Mutational analysis of a minibinder designed against a nucleotide kinase

Target, a nucleotide kinase: MTDLVNHPQHYAEHYDHEVIELTQHLSFCLGNAVKYILRAPFKGTELLDLQKAEWYVRRMVDEFSADECRAQVIARRGNFSSILCSFRNALVTELVLACGRGDKTSLNAVLSDLRENINRRK

Starting binder: SSEIENFRRLIEAVARRAGPDDRDDLAELERLYRRFVEVIERAEDSDDDDDEEVFDEGPELSIRMERIIFKLLSR

This is the structural model for those sequences.
């Protein structure tokens, strides 16, 4: 019990970095969207996880200003890009970069792509 | 949980900077935070599997708090 709490290994087995190494630089809404997208292939509930991610991305598209979206990326240390790329996930990369630029058009495109992924799995 | 602690730190930071015009926003933020803590602590006590906690009151409270915090920080 205690060992599993201290060393959650499910993400480490599949990625070169812990998901927290990326999400620690992200605010709540974006961080959760990223978490659910990265978890989806490995939890056995892929459709549900993508739907959770879509809920967060939709809130940013519909309700957040460009400035609020930029604020979702809190810090960019020198290795931020390396960590982001290490997950090898185009959707996560596009999502994080769109938010960091405050680019609502790109964010809308990310939402559309996520919705297509969800629809293919229904 | 780390989400409770993260919001606590952010709320403390905005409260230190607050002026009289921020009173209503701070009161709402504190109300949302108290409810958020209740919801999160109840979920942690009853079930560790977050697949069952899809989009209940917790995530909504978090987004509402985040937007008020951003408003107060951007002044």
């Amino acid at each position: 019990m205690t060992d599993l709490v201290n060393h959650p290994q499910h993400y480490a087995e599949h990625y070169d970095h812990e998901v927290i190494e990326l999400t620690q630089h992200l605010s709540f809404c974006l961080g959760n969207a990223v978490k659910y997208i990265l978890r989806a292939p490995f939890k056995g509930t892929e459709l549900l996880d993508l739907q959770k991610a879509e809920w967060y991305v939709r809130r940013m598209v519909d309700e957040f200003s460009a400035d609020e979206c930029r604020a979702q990326v809190i810090a960019r240390r020198g290795n931020f890009s390396s960590i982001l790329c290490s997950f090898r996930n185009a959707l996560v990369t596009e999502l994080v970069l769109a938010c960091g630029r405050g680019d609502k058009t790109s964010l809308n495109a990310v939402l559309s792509d996520l919705r297509e992924n969800i629809n293919r799995r229904k | 949980s780390s989400e409770i602690e993260n919001f606590r730190r952010l709320i403390e930071a905005v409260a230190r900077r607050a002026g009289p015009d921020d009173r209503d926003d701070l009161a709402e933020l504190e109300r949302l935070y108290r409810r958020f803590v209740e919801v999160i602590e109840r979920a942690e006590d009853s079930d560790d599997d977050d697949d069952e906690e899809v989009f209940d009151e917790g995530p909504e409270l978090s987004i509402r708090m985040e937007r008020i915090i951003f408003k107060l920080l951007s002044r």

All structures and binding effects reported here were obtained by computation, and none was measured.

1. The I40L/E66D design scored far below the starting binder, the initial running best. Binder E66, in helix 3, had hydrogen-bonded to target S27 and Q72 and to the backbone of F28 and C29, whereas I40 in helix 2 had no stable contact. The shorter aspartate may not have reached these partners, but no reliable complex was predicted and neither mutation could be singled out.

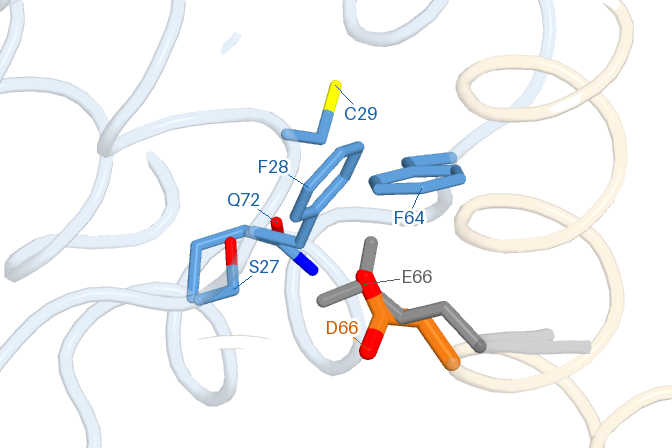
E66D with target S27, F28, C29, F64 and Q72; in all close-ups the old side chain is gray, the new one orange and the target's residues blue. Here and below, any dashes link polar atoms that lie close in one sampled model; the text counts only contacts that most of the models share.

2. With D50N/E60K/E66K, predicted binding was far weaker, and the binder found no dependable position. Its loop residue D50 had formed salt bridges with target R39 and K43, and E60 in helix 3 had paired with target R59. Neutralizing one acid and reversing the other probably removed this attraction, while a lysine at 66 could not accept hydrogen bonds as the glutamate had.

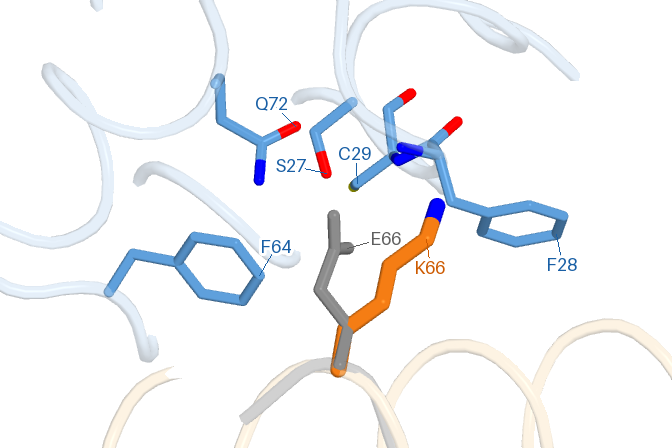
E66K laid onto the earlier design's pose, with target S27, F28, C29, F64 and Q72.

3. D51Y/V54T/E66M was predicted to bind more weakly than the running best. Methionine rested against target F64 without the glutamate's hydrogen bonds, and binder residues 51 and 54 lost their marginal contacts near target L48. The binder shifted, bringing its F36 onto target F28 but giving up the salt bridge from its R67 to target E63. The new nonpolar contacts apparently did not offset the losses.

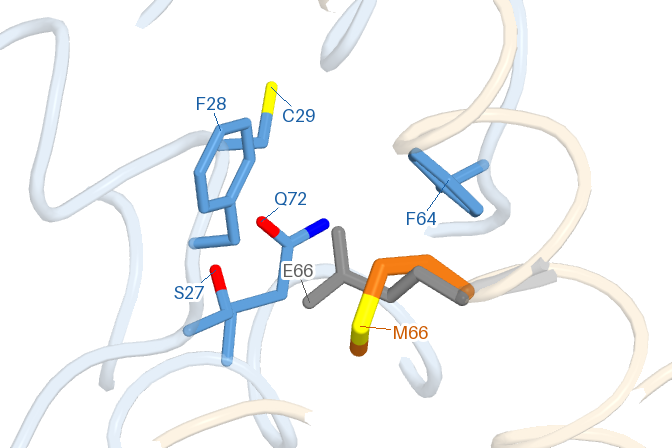
E66M with target S27, F28, C29, F64 and Q72.

4. D50K/D51E/R67S scored far below the running best, and its placement on the target was uncertain. Lysine at 50 would have faced the like charges of target R39 and K43. At the far end of the interface, serine could not reproduce the salt bridges from binder R67 to target E63 and E68. Either change was a plausible cause, while binder D51 had only grazed the target.

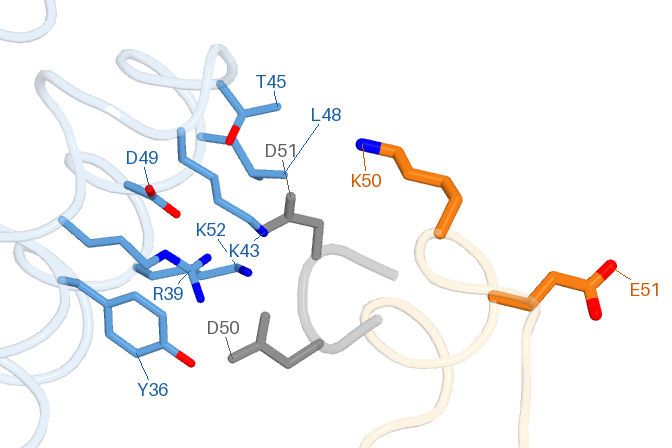
D50K and D51E laid onto the earlier design's pose, with target Y36, R39, K43, T45, L48, D49 and K52.

5. Predicted binding was also far weaker for E3L/E66R, which gave no credible complex. Binder E3, in helix 1, had lain against target F28, a contact that leucine might have kept. Arginine at 66 seemed the likelier problem, since it put a large hydrogen-bond donor where glutamate had accepted bonds from the target backbone.

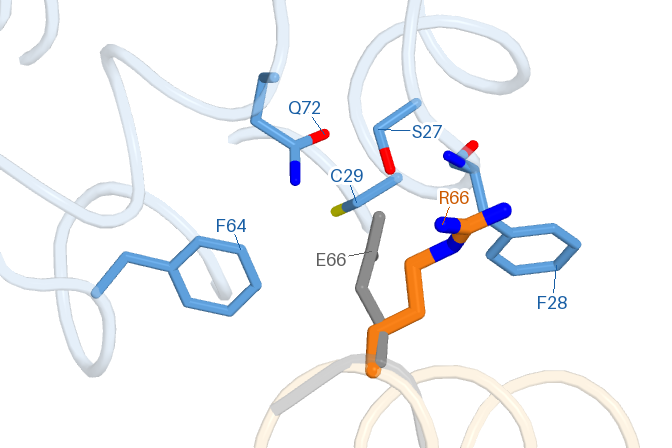
E66R laid onto the earlier design's pose, with target S27, F28, C29, F64 and Q72.

6. E3K/D49Q/E66Y was predicted to bind far more weakly than the running best, again without a well-defined complex. Binder D49 had made no lasting contact, but binder E3 and E66 had both touched target F28. A bulky tyrosine may have fitted poorly into the polar site beside that ring, although its effect was not isolated.

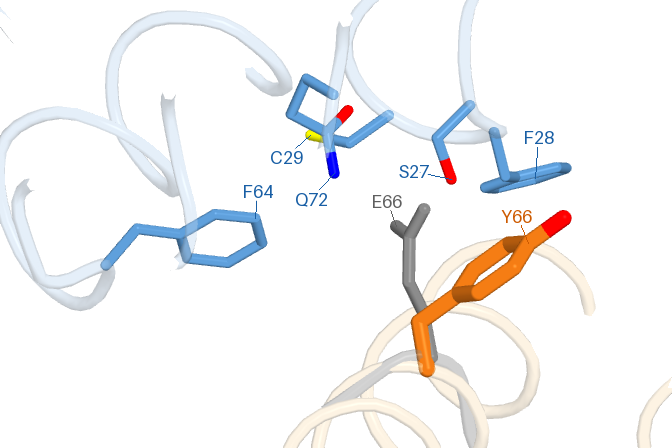
E66Y laid onto the earlier design's pose, with target S27, F28, C29, F64 and Q72.

7. F55R/P59S/E66D scored far above the starting binder and became the running best. Binder R55 kept the packing on target W55 and Y56, where arginine could offer cation–π interactions, and S59 touched target F28 and W55. Binder D66 gave up the glutamate's hydrogen bonds and lay against target F64. As the binder moved, helix 1 gained contacts: S2 met target Q24, and N6 hydrogen-bonded to the Q24 backbone and packed on I74. Because E66D had also appeared in design 1, its value seemed to depend on the accompanying mutations.

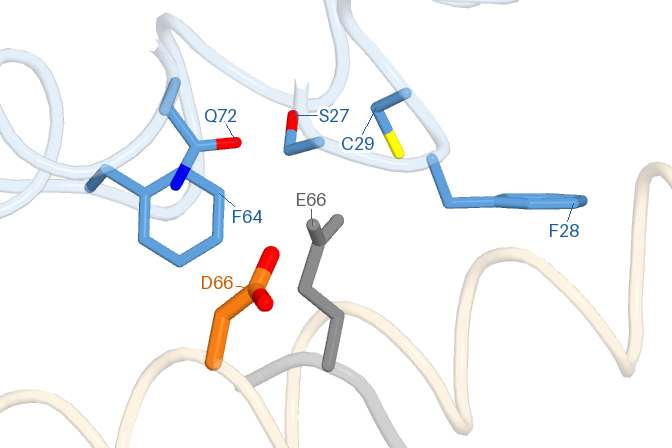
E66D with target S27, F28, C29, F64 and Q72.

8. For N6H/R55L/D56N, predicted binding was far weaker than for the new running best, and no trustworthy arrangement emerged. Histidine may have disrupted the hydrogen bond from binder N6 to the target Q24 backbone, and leucine lacked arginine's reach and charge beside target W55 and Y56. Binder D56 had only brushed target W55.

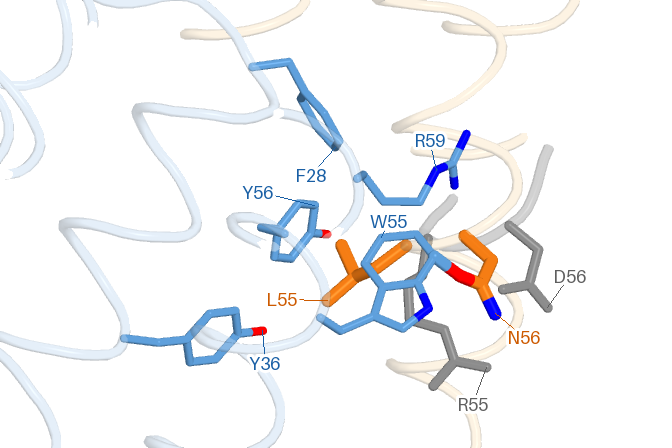
R55L and D56N with target F28, Y36, W55, Y56 and R59.

9. E3Y/E60D/F70L scored level with the running best and was not carried forward. Binder Y3 spread across target S27, F28 and G31, D60 preserved the salt bridge to target R59, and L70 packed on target D67 and E68 as phenylalanine had. Elsewhere, binder D49 gained a salt bridge to target K35, while binder R67 lost its pairing with target E63. Gains and losses may have cancelled.

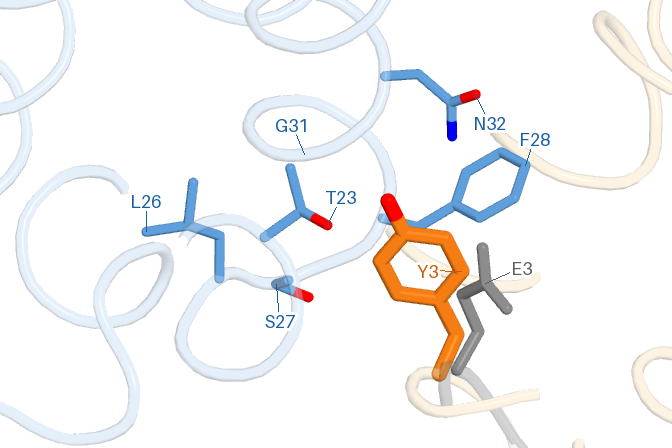
E3Y with target T23, L26, S27, F28, G31 and N32.

10. The I63L/R67D design was predicted to bind far more weakly, and its binding mode was unresolved. Aspartate at 67 would have faced target E63 and E68, replacing attraction with repulsion. Binder I63 had nestled among target C29, R59, E63 and F64, so the different branching of leucine may also have mattered.

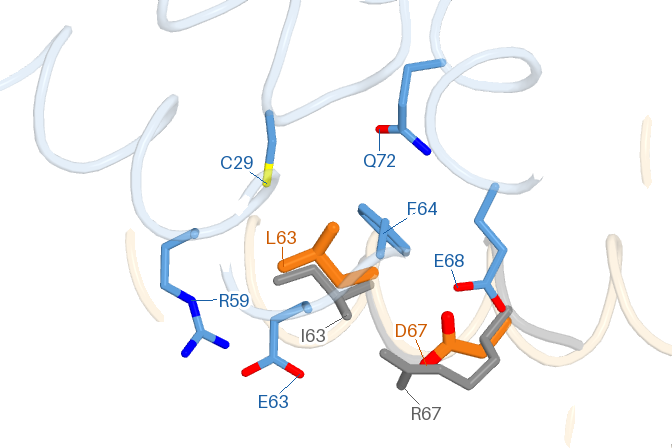
I63L and R67D laid onto the earlier design's pose, with target C29, R59, E63, F64, E68 and Q72.

11. D50Y/R55P/R67K scored far below the running best. Binder D50 had hydrogen-bonded to target Y36 and paired with R39 and K52, whereas tyrosine merely skimmed L48. Proline at 55 left target W55 and Y56 and may have distorted helix 3. Binder K67 retained the hydrogen bond to the target E63 backbone and the salt bridge to E68, which pointed to the other two mutations as the likelier causes.

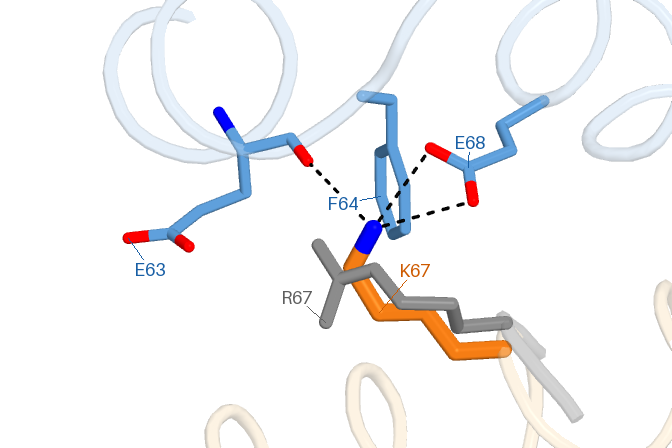
R67K with target E63, F64 and E68.

12. Predicted binding of D56E/F70I was far weaker, with no convincing complex. Binder D56 had made only slight contact with target W55, and F70 had lain on target D67 and E68. The β-branched isoleucine may have suited helix 3 less well than the leucine of design 9, but the contacts did not explain so large a loss.

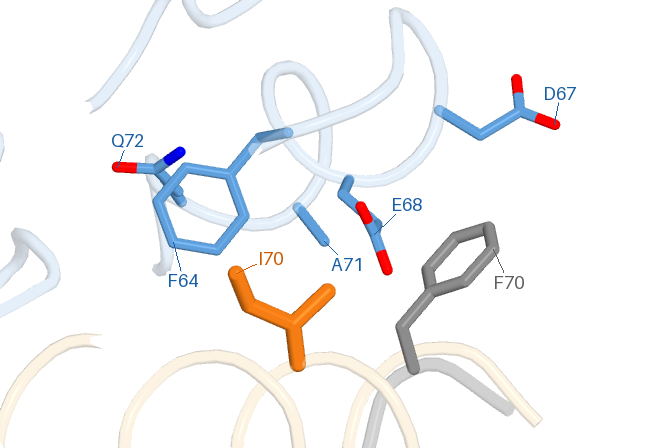
F70I with target F64, D67, E68, A71 and Q72.

13. E3P/R67K was predicted to bind more tightly and became the running best. Proline, which is often tolerated in the first turn of a helix, kept the contact with target F28. Binder K67 held on to the target E63 backbone and the E68 salt bridge and added packing on F64, though it no longer paired with the E63 side chain. Binder S2 slipped away from target Q24. The gain could not be assigned to either mutation, but lysine was evidently compatible with this acidic patch.

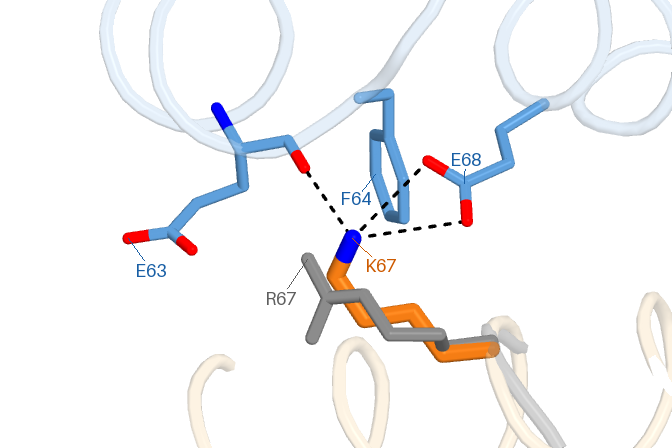
R67K with target E63, F64 and E68.

14. S2V/D51S/D56Q scored above the running best and replaced it. Valine at the start of helix 1 packed on target I20 and Q24, which serine had scarcely reached. Binder S51 stayed clear of the target, and Q56 remained at the fringe of target W55. The added nonpolar contact was the most visible explanation, although removing two negative charges may also have helped.

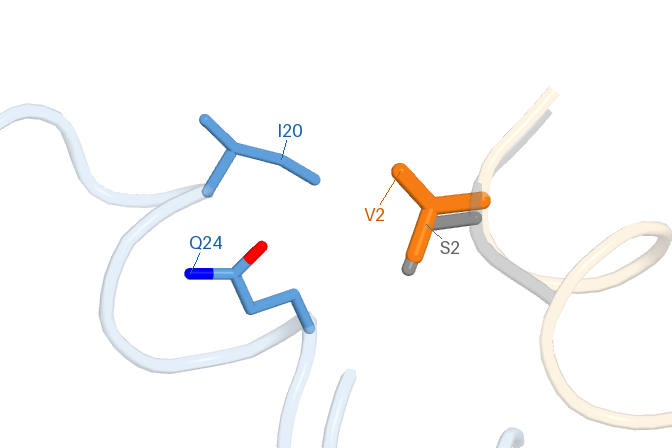
S2V with target I20 and Q24.

15. With F36Q/K67E/F70L, predicted binding was far weaker and the binder could not be placed reliably. Glutamine removed the aromatic ring that helix 2 had set against target F28, and glutamate at 67 brought a negative charge toward target E63 and E68. F70L had been tolerated in design 9, making it the least likely cause.

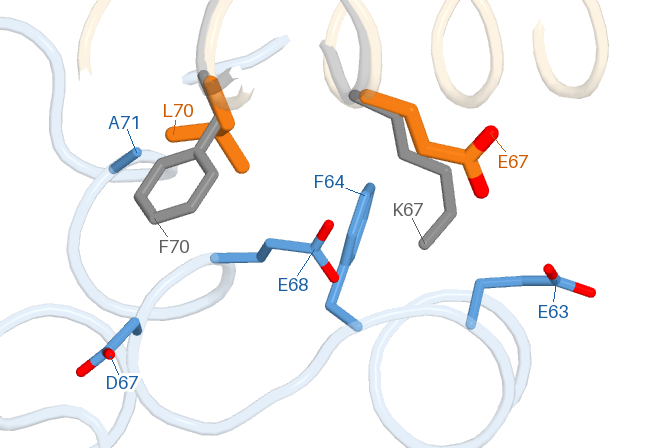
K67E and F70L laid onto the earlier design's pose, with target E63, F64, D67, E68 and A71.

16. I40M/F70H left predicted binding essentially unchanged, and the running best was retained. Methionine took over the packing of binder I40 on target F28, and histidine lay on target D67 and E68 much as phenylalanine had. Both sites appeared to accept a substitute that preserved the contact.

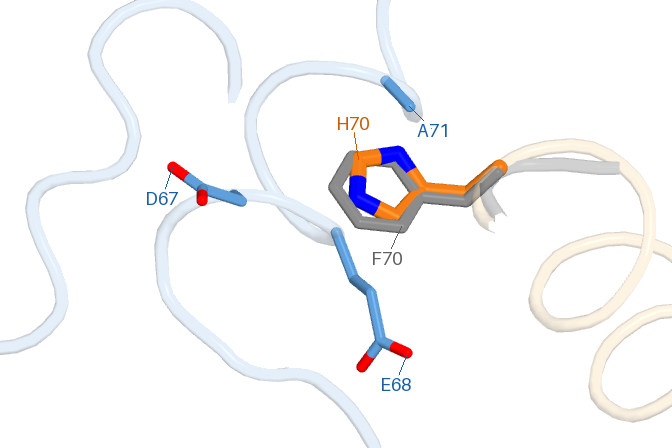
F70H with target D67, E68 and A71.

17. N6M/F36I/R55W scored far below the running best. Binder M6 packed on target T23 and F28 but lost the hydrogen bond to the Q24 backbone, and binder I36 no longer reached target F28. The new tryptophan touched target K52 and W55 but not Y56. The binder shifted, and its P3 and I40 also left target F28 while V2 left Q24. Greater hydrophobicity at 6 and 55 apparently did not compensate for the disturbed fit.

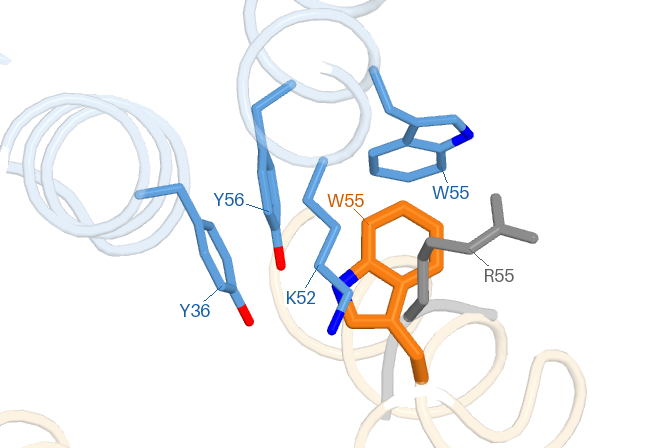
R55W with the old binder laid onto the new pose, alongside target Y36, K52, W55 and Y56.

18. S59I/F70Q was predicted to bind far more weakly. Binder S59 had touched only target W55, whereas isoleucine extended to target F28, C29, Y56, R59 and F64 as well. However, the binder moved: its V2 left target Q24, its N6 left I74, its D50 lost the hydrogen bond to Y36, and its Q70 only grazed A71. A larger residue in the middle of the interface may have displaced the contacts at either end.

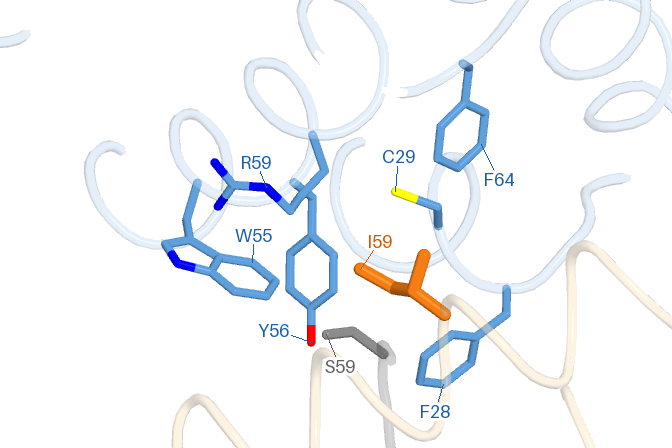
S59I with target F28, C29, W55, Y56, R59 and F64.

19. Predicted binding was far weaker for R55F/I63E/F70R, which yielded no dependable complex. Glutamate at 63 would have placed a charge against target C29 and F64 and close to target E63, a probable penalty. Restoring phenylalanine at 55 also removed the cation beside target W55 and Y56, and arginine replaced the ring on target D67 and E68. These effects could not be separated.

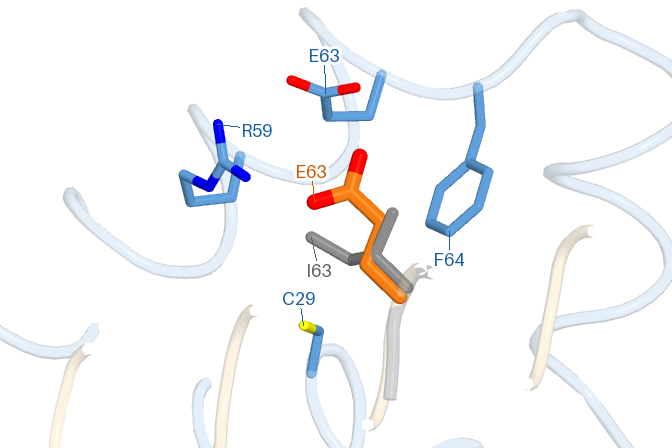
I63E laid onto the earlier design's pose, with target C29, R59, E63 and F64.

Design 14 was the best overall. It carried S2V/E3P/D51S/F55R/D56Q/P59S/E66D/R67K, scored far above the starting binder and had a confidently predicted interface.

Final binder: SVPIENFRRLIEAVARRAGPDDRDDLAELERLYRRFVEVIERAEDSDDDDSEEVRQEGSELSIRMDKIIFKLLSR

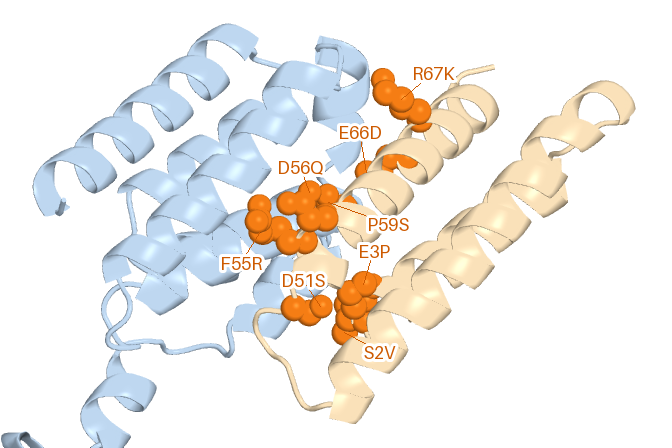
The whole final complex, with the target in pale blue, the binder in pale orange and the side chains that differ from the start as orange spheres.

The predictions favored a binder that enclosed target F28, using P3, F36, I40, V54 and S62, and set a nonpolar I63 against target C29 and F64. Along helix 3, they favored arginine at 55 on target W55 and Y56, a small serine at 59, and aspartate at 66, which in the final complex packed on target F64 and hydrogen-bonded to Q72. Helix 1 was best served by valine at 2 against target I20 and Q24, and by asparagine at 6 to bond with the Q24 backbone.

The preferred charges complemented those of the target: aspartate at 50 for target R39, K43 and K52, and lysine or arginine at 67 for the patch around target E63 and E68. Binder position 70 tolerated phenylalanine, leucine or histidine against target D67 and E68. The predictions disfavored designs that removed the acid at 50, put an acid at 63 or 67, placed long or bulky residues at 66, enlarged residue 59, or replaced F36 or R55. Since every design changed several residues at once, these preferences were inferred from combinations rather than from single mutations.